# Editing a nanobody against the ATP synthase epsilon chain

The target was the epsilon chain of ATP synthase from Proteiniclasticum sp. QWL-01. The site lay mostly on beta strands, with a hydrophobic patch bordered by charged side chains.

Target sequence: MHLKIVTMEQTLWDEEILSIQAESPTGQFVILSHHAPLIAMTIPSPTVLTLADRQKKILYTGDGILRVLNNEVIFITDQAEWKEALDATGIRAQLATVERELTSPGAPTHLKEEKIRLTAQLKTALLPE

Starting nanobody: QVQLVETGGGLVQPGGSLKLSCAASGSTSGILLYGWYRQAPGKQRELVATMAFDGSTDSEDSVKGRFTISRDNAKNTVYLQMNSLKPEDTAVYYCNAIKFSRGGTSYWGQGTQVTVSS

Predicted starting complex, target first:
């Protein structure tokens, strides 16, 4: 099936795949070829592509929409980053800082969103192969 | 909040054409995906066509080549041009819009009836 992954800034992927694994508020799901029509909302999480040669490509994706129609998938997300570009050590340090600041009374609301993002990016960076 | 209003439904003979409109109002910036759905009596609502924010479109195989989704950004309006209509196209047609949010936010219109009969 054909997959396109886009943000407001760029197209990250526009090629054939065997499957895509993503996460919605209700849990992880997998799209295979000839899947019925679907609109799924996605949350900050790892996204896993399986290619024709059975190799996997792994990326972080933020909030988004995954549409399946006519054996074509478009994944629209607010942020996307390939696993290989994620710095696990730097993400751990940022996450530790954010978690410390969140223990303060009246912590800014953007820190909760940062924690969600950094947690998902760290999970993505640490996924095997 | 986004409000969606569908217009343009009606009664048409087989082989005829209709153009549906979906006017969006309210906080319409940040809409990522417009969709047209339809629901025939006793059936589940089904996805017919979509338009993403980047202008890319797709449609269900059964309507491909007959239905065209388009947009007028100045009017915040999405259209569904329906040609070569068949009795099987008889349904209530709904417009849908999705914005970015945690888990997505989905907005629906009230629908417009399309009836194809001789």
């Amino acid at each position: 099936m054909h997959l396109k992954i886009v943000t407001m800034e760029q197209t990250l992927w526009d090629e054939e795949i065997l499957s895509i694994q993503a996460e919605s508020p209700t849990g992880q799901f997998v799209i295979l070829s000839h899947h019925a029509p679907l609109i799924a909302m996605t949350i900050p999480s790892p996204t896993v592509l399986t290619l024709a040669d059975r190799q996997k490509k792994i990326l972080y994706t933020g909030d988004g929409i995954l549409r399946v129609l006519n054996n074509e998938v478009i994944f629209i997300t607010d942020q996307a980053e390939w696993k290989e570009a994620l710095d696990a050590t730097g993400i751990r340090a940022q996450l530790a800082t954010v978690e410390r600041e969140l223990t303060s009374p009246g912590a800014p609301t953007h820190l909760k969103e940062e924690k969600i993002r950094l947690t998902a990016q760290l999970k993505t960076a640490l996924l095997p192969e | 909040q986004v409000q969606l209003v569908e217009t343009g439904g009606g009664l048409v003979q087989p082989g005829g054409s209709l153009k549906l409109s979906c006017a969006a109002s309210g906080s319409t910036s940040g809409i990522l995906l417009y969709g047209w759905y339809r629901q025939a009596p006793g059936k589940q609502r089904e996805l017919v066509a979509t338009m993403a924010f980047d202008g890319s479109t797709d449609s269900e195989d059964s309507v491909k080549g007959r239905f065209t989704i388009s947009r007028d950004n100045a009017k915040n309006t999405v259209y569904l041009q329906m040609n070569s209509l068949k009795p099987e196209d008889t349904a209530v047609y709904y417009c849908n819009a999705i914005k970015f949010s945690r888990g997505g936010t989905s907005y629906w219109g009230q629908g417009t009836q399309v009836t194809v009969s001789s």

Numbering runs sequentially along each chain rather than following an antibody scheme. All structures and outcomes here were computed from predicted interfaces, not measured.

Initially, the binder's Leu32, Leu33, Phe53 and Ile98 shared a patch formed by the target's Val6, Met8, Met41, Ile65 and Ile76. Binder Asp54 paired with target Lys4, and binder Thr50 and Asp58 engaged target Arg67. Each mutant was compared with the parent sequence, meaning the best design up to that point.

## 1. Positions 56 and 102

Arginine in place of Ser56, with asparagine in place of Arg102, gave a large predicted loss. In CDR2, Arg56 put a positive charge beside target Lys4, whose salt bridge to binder Asp54 disappeared. In CDR3, Asn102 kept none of the arginine's contacts, including salt bridges to target Asp63 and Glu113. Either edit could have been responsible.

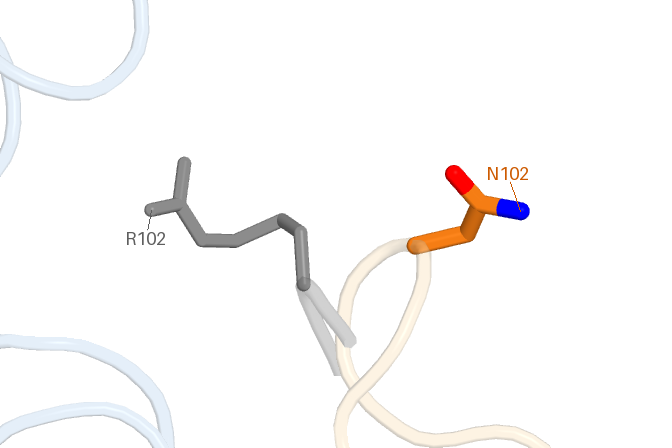
Asparagine (orange) in place of Arg102 (gray), with the old binder laid onto the new pose and no target residue (otherwise blue) near enough to draw. Here and below, any dashes link polar atoms that lie close in one sampled model; some don't hold up in repeat predictions, and the text doesn't count them.

## 2. Positions 50 and 101

With leucine in place of Thr50 and asparagine in place of Ser101, the nanobody was predicted to bind far more weakly. It could not be placed reliably on the target. Thr50 had hydrogen-bonded to target Arg67, which a leucine side chain cannot do, while Ser101 had only grazed target Asp63. That made position 50 the likelier cause.

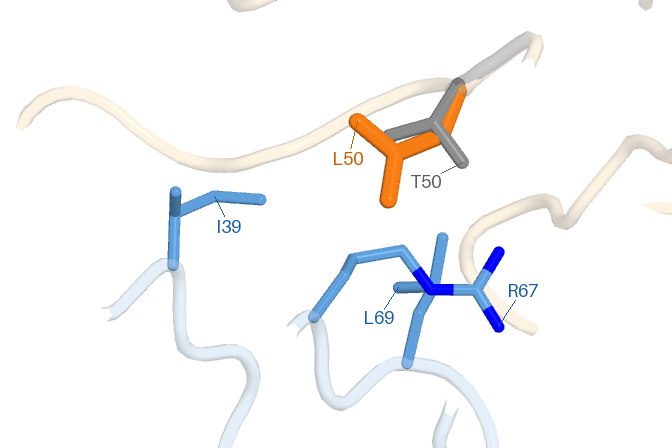
Leucine in place of Thr50, overlaid on the parent's pose near target Ile39, Arg67 and Leu69.

## 3. Positions 53 and 101

Tyrosine in place of Phe53 and leucine in place of Ser101 left predicted binding about level. Tyr53 kept the ring's packing on target Val6, Met8 and Ile76, and its hydroxyl allowed a hydrogen bond to the backbone of target Thr7. Leu101 made no lasting contact. Some hydrophobic packing slipped elsewhere, possibly cancelling the new bond, and the parent sequence stayed.

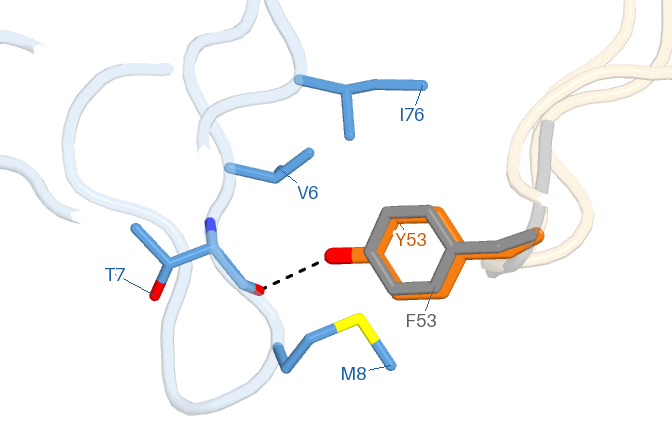
Tyrosine in place of Phe53, beside target Val6, Thr7, Met8 and Ile76.

## 4. Positions 32 and 59

Phenylalanine in place of Leu32, plus threonine in place of Ser59, brought a large predicted loss. No dependable pose emerged. Leu32, in CDR1, had rested on target Ile65 and Ile76, where a ring may have been too bulky. Ser59 had bonded to target Asn70 through its backbone, which threonine could in principle also do.

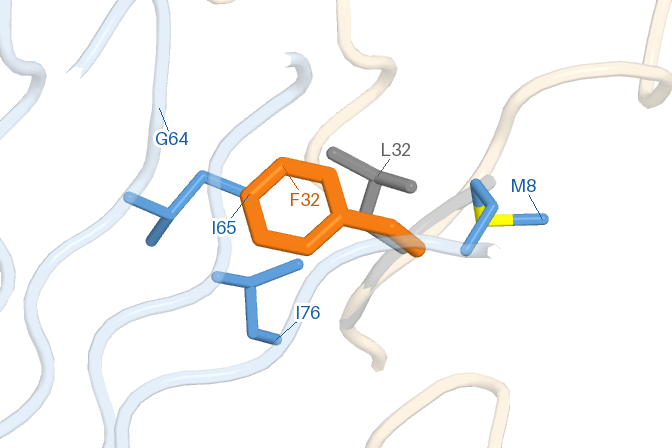
Phenylalanine in place of Leu32, overlaid on the parent's pose near target Met8, Ile65 and Ile76.

## 5. Positions 54 and 102

The mutant with histidine in place of Asp54 and glutamate in place of Arg102 was predicted to bind much more weakly. His54 traded the salt bridge with target Lys4 for packing on Val6. Glu102 lost steady contact, plausibly repelled by the target's acidic Asp63 and Glu113. Both edits removed a charge pairing, so their costs could not be separated.

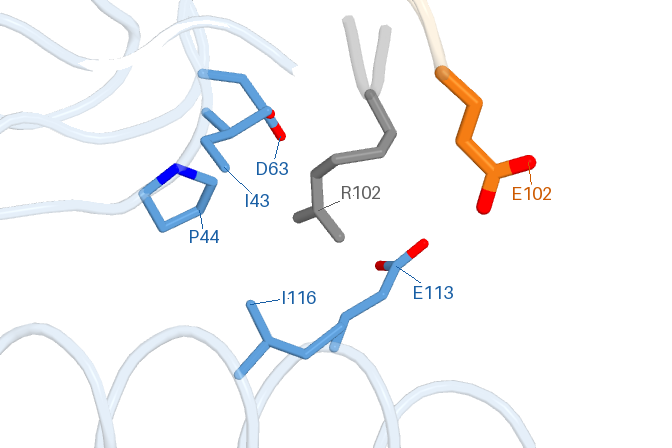
Glutamate in place of Arg102, with target Ile43, Pro44, Asp63, Glu113 and Ile116.

## 6. Positions 56 and 100

A large predicted loss followed tyrosine in place of Ser56 and proline in place of Phe100. Tyr56 actually added contact, hydrogen-bonding to target Glu72 and packing on Ile74. Pro100, however, gave up the ring's packing on target Asp63, Gly64 and residues 76 to 78. Proline also restricts the backbone and may have distorted CDR3.

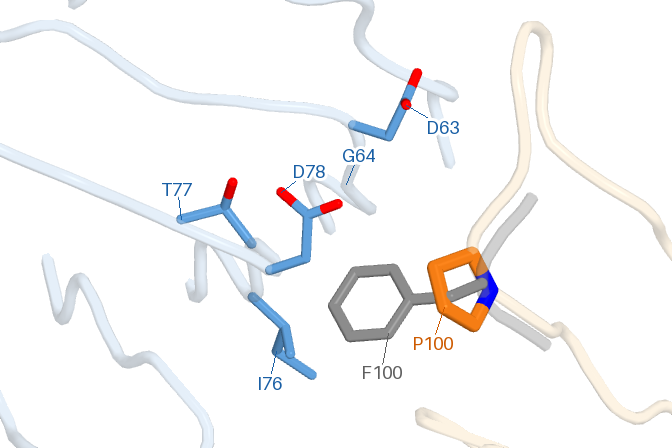
Proline in place of Phe100, with target Asp63, Gly64, Ile76, Thr77 and Asp78.

## 7. Positions 58 and 102

Leucine in place of Asp58 and methionine in place of Arg102 made little predicted difference, so the parent sequence was kept. Asp58 had paired with target Arg67 but also sat near the like-charged Glu72. Leu58 packed against both, and against target Leu69, with neither attraction nor repulsion. Met102 held no contact, suggesting that Arg102 was either dispensable or compensated for.

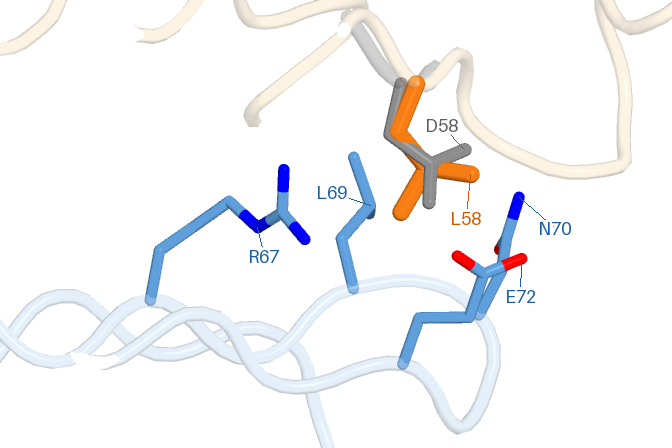
Leucine in place of Asp58, among target Arg67, Leu69, Asn70 and Glu72.

## 8. Positions 100 and 103

Lysine in place of Phe100, with arginine in place of Gly103, gave a predicted gain and became the parent sequence. The contacts did not explain it well. Lys100 surrendered the ring's packing and only brushed target Asp78, while Arg103, like the glycine, hardly touched the target. Binder Arg102 also loosened its hold. Extra positive charge near the target's Asp63 and Asp78 may have helped.

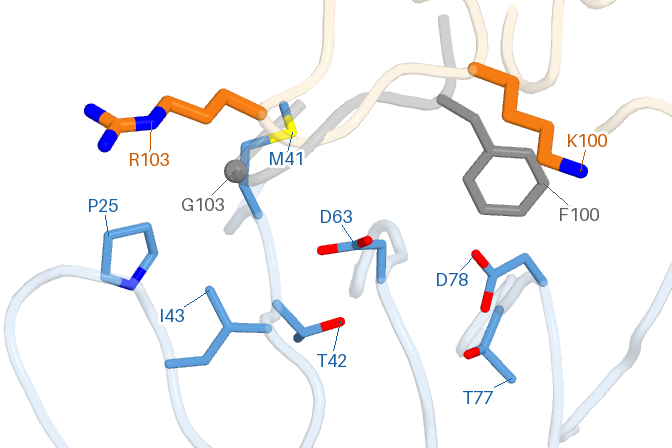
Lysine in place of Phe100 and arginine in place of Gly103, with target residues including Met41, Asp63 and Asp78.

## 9. Positions 33 and 102

With glutamate in place of Leu33 and tyrosine in place of Arg102 came a large predicted loss. The pose became too uncertain to read. Leu33 had packed on target Arg67, beside the hydrophobic patch, where partly burying a carboxylate could be costly despite the nearby positive charge. Arg102 had been only marginally in contact by then.

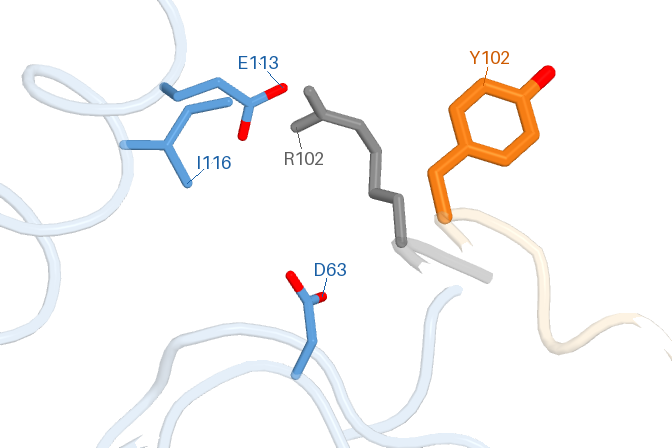
Tyrosine in place of Arg102, overlaid on the parent's pose near target Asp63, Glu113 and Ile116.

## 10. Positions 52 and 56

Proline in place of Ala52 and lysine in place of Ser56 were predicted to weaken binding sharply. Pro52 gained packing on target Ile74, but Lys56 lost the hydrogen bond that serine made to target Lys4 in this parent. Binder Asp58 also lost its salt bridge to target Arg67. A positive charge near those two basic residues, or a proline-strained CDR2, could explain the result.

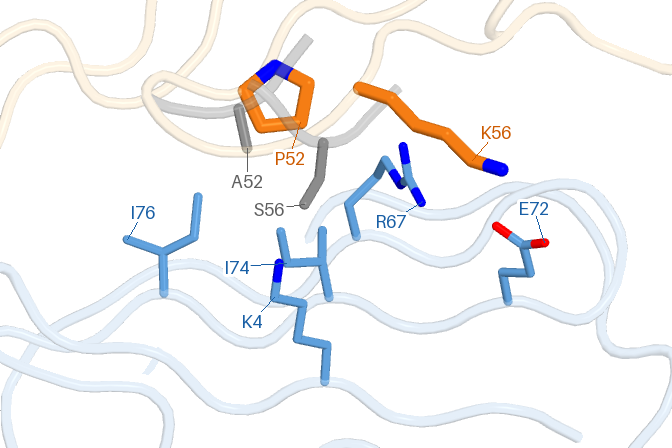
Proline in place of Ala52 and lysine in place of Ser56, with target Lys4, Arg67, Glu72, Ile74 and Ile76.

## 11. Positions 58 and 104

Carrying asparagine in place of Asp58 and leucine in place of Gly104, this mutant was predicted to bind more tightly and became the parent sequence. Asn58 gave up the salt bridge to target Arg67 but hydrogen-bonded to target Glu72 and the Leu69 backbone, turning a likely repulsion into a bond. Leu104 packed on target Met41, Gly64 and Ile65, where glycine had offered almost nothing. Binder Lys100 also formed a salt bridge with target Asp78. Both edits plausibly contributed.

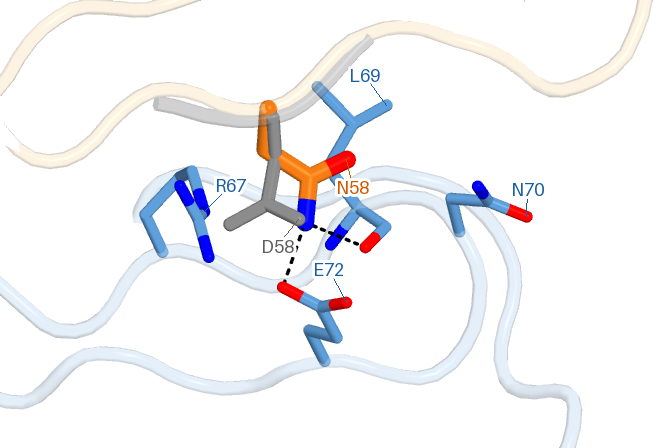
Asparagine in place of Asp58, among target Arg67, Leu69, Asn70 and Glu72.

## 12. Positions 56 and 99

Aspartate in place of Ser56 and arginine in place of Lys99 produced a predicted gain, and both were carried forward. Where serine had made only glancing contact, Asp56 formed salt bridges to target Lys4 and Arg67 and packed on Ile74. Position 99, in CDR3, had no steady partner before or after. The aspartate was therefore the likelier source, though it was not tested alone.

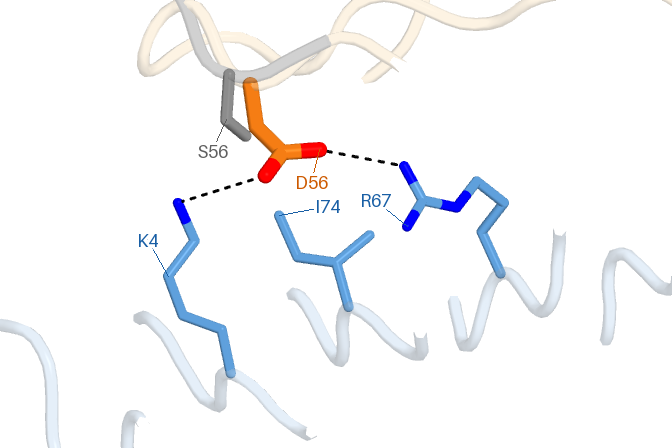
Aspartate in place of Ser56, with target Lys4, Arg67 and Ile74.

## 13. Positions 33 and 53

Isoleucine in place of Leu33, with glycine in place of Phe53, gave a predicted loss. Ile33 still packed on target Ile65 and also reached Arg67. Gly53 had no side chain to cover target Val6, Met8 and Ile76, and binder Asp56 lost its salt bridge to target Lys4. The missing ring probably mattered most.

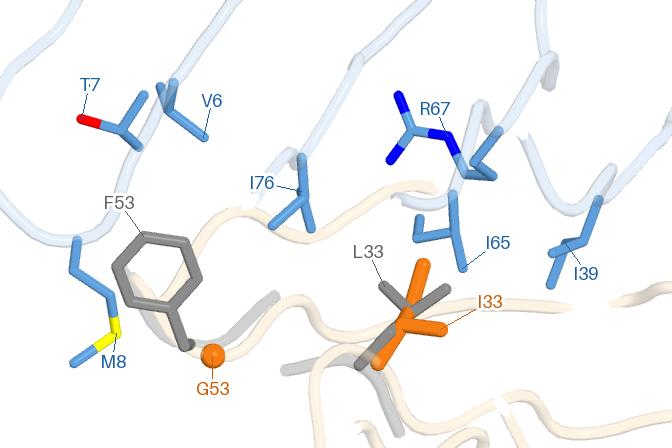
Isoleucine in place of Leu33 and glycine in place of Phe53, with target residues including Val6, Met8, Ile65, Arg67 and Ile76.

## 14. Positions 33 and 106

Given phenylalanine in place of Leu33 and aspartate in place of Ser106, the nanobody was predicted to bind more weakly. Yet both residues gained contact. Phe33 spread beyond target Ile65 to Ile39, Arg67 and Ile76, and Asp106, in CDR3, pressed on target Met41, which serine had only skimmed. The ring may have crowded the interface, or the charge may have suited methionine poorly.

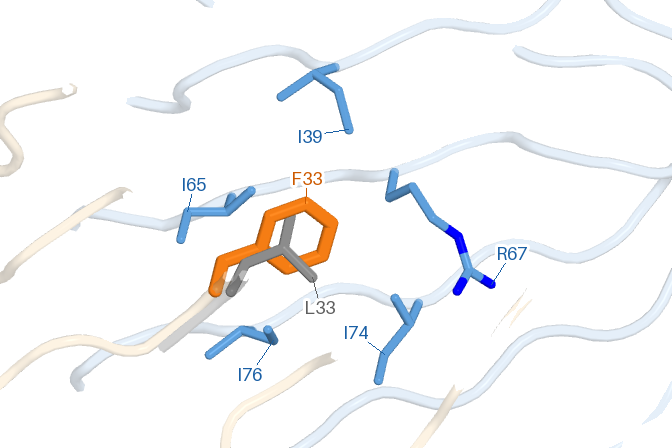
Phenylalanine in place of Leu33, with target Ile39, Ile65, Arg67, Ile74 and Ile76.

## 15. Positions 59 and 106

Isoleucine in place of Ser59 and leucine in place of Ser106 led to a large predicted loss. The contacts offered no explanation: Ile59 gained a backbone hydrogen bond to target Asn70, and Leu106 stayed as loosely against target Met41 as the serine had. Both beta-branched replacements at position 59 had accompanied large losses, though each came with a second edit.

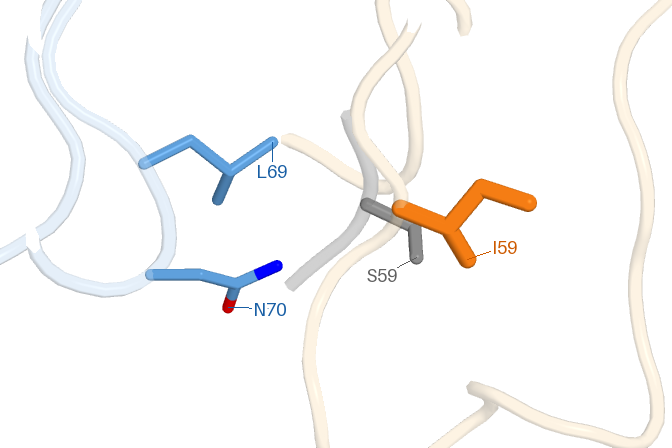
Isoleucine in place of Ser59, near target Leu69 and Asn70.

## 16. Positions 53 and 98

The combination of serine in place of Phe53 and threonine in place of Ile98 was predicted to bind far more weakly. Ser53 lost target Val6 and Met8 and scarcely reached Ile76. Thr98, in CDR3, kept target Ile65 but lost Met41. Smaller, polar side chains probably left two parts of the hydrophobic patch poorly covered.

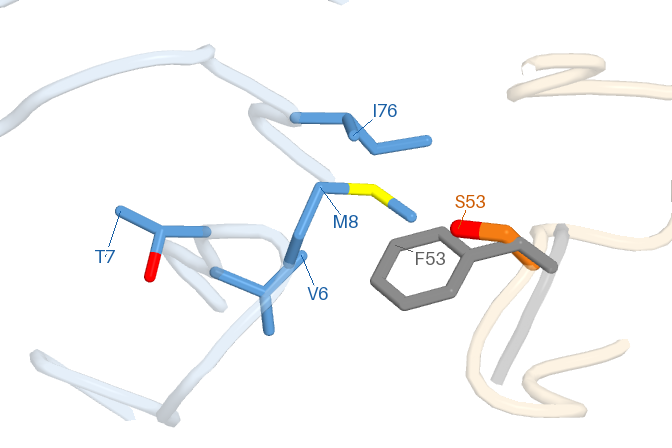
Serine in place of Phe53, with target Val6, Thr7, Met8 and Ile76.

## 17. Positions 100 and 104

Glutamate in place of Lys100 and proline in place of Leu104 left predicted binding essentially unchanged, and the parent sequence stood. Glu100 lost the salt bridge to target Asp78, while Pro104 let go of target Asp63 and Gly64 but still packed on Met41 and Ile65. This suggested that the bridge was not essential, although new contacts from CDR1 and CDR2 may have compensated.

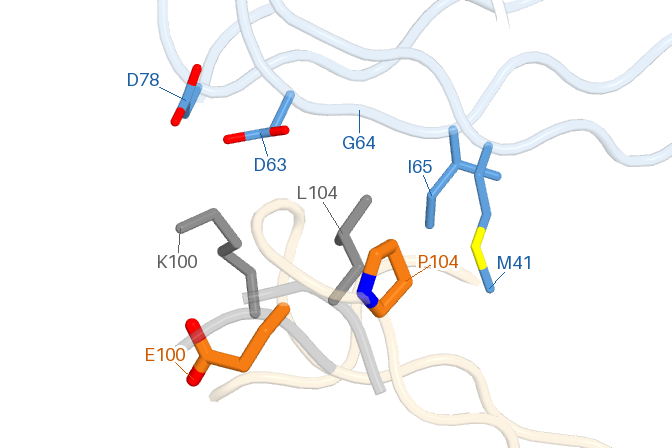
Proline in place of Leu104 and glutamate in place of Lys100, with target Met41, Asp63, Gly64, Ile65 and Asp78.

## 18. Positions 33 and 58

Proline in place of Leu33, together with serine in place of Asn58, caused a large predicted loss. No trustworthy pose was found. Leu33 had packed on target Ile65, and proline may have disturbed CDR1. Serine was perhaps too short to replace the asparagine's bonds to target Leu69 and Glu72.

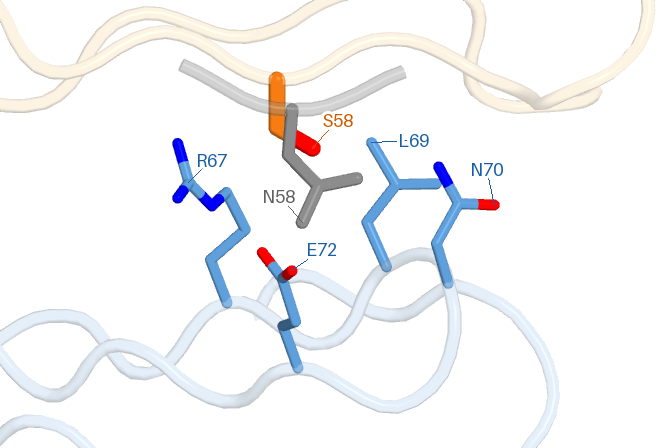
Serine in place of Asn58, overlaid on the parent's pose near target Arg67, Leu69, Asn70 and Glu72.

## The resulting design

Mutant 12 was the best overall, with a confidently modelled interface and a large predicted gain over the start. It had accumulated Asp56, Asn58, Arg99, Lys100, Arg103 and Leu104.

Final sequence: QVQLVETGGGLVQPGGSLKLSCAASGSTSGILLYGWYRQAPGKQRELVATMAFDGDTNSEDSVKGRFTISRDNAKNTVYLQMNSLKPEDTAVYYCNAIRKSRRLTSYWGQGTQVTVSS

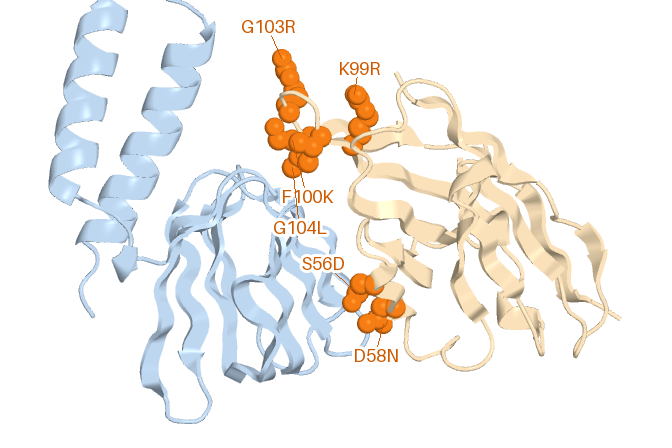
The final complex, with the target pale blue, the binder pale orange and the side chains that differ from the start as orange spheres.

## What this target wants

Edits always came in pairs, so these preferences are inferences. The predictions favored hydrophobic cover for the target's strands: an aromatic ring at binder position 53 over Val6, Met8 and Ile76, leucines at 32 and 33 against Ile65, and Ile98 with a nonpolar residue at 104 over Met41 and Ile65. The binder's framework Leu47, never edited, covered target Pro37, Ile39 and Leu69.

Around that patch, the predictions favored aspartates at binder positions 54 and 56 facing target Lys4 and Arg67, Thr50 bonding to Arg67, and a neutral asparagine at 58 beside target Glu72. Binder positions 100 and 102 appeared less demanding.

The choices to avoid, as predicted, were positive charge at binder position 56, small residues at 53, rings at 32 or 33, charge at 33, branching at 59, and proline at 33, 52 or 100. Added contacts alone did not ensure a predicted gain.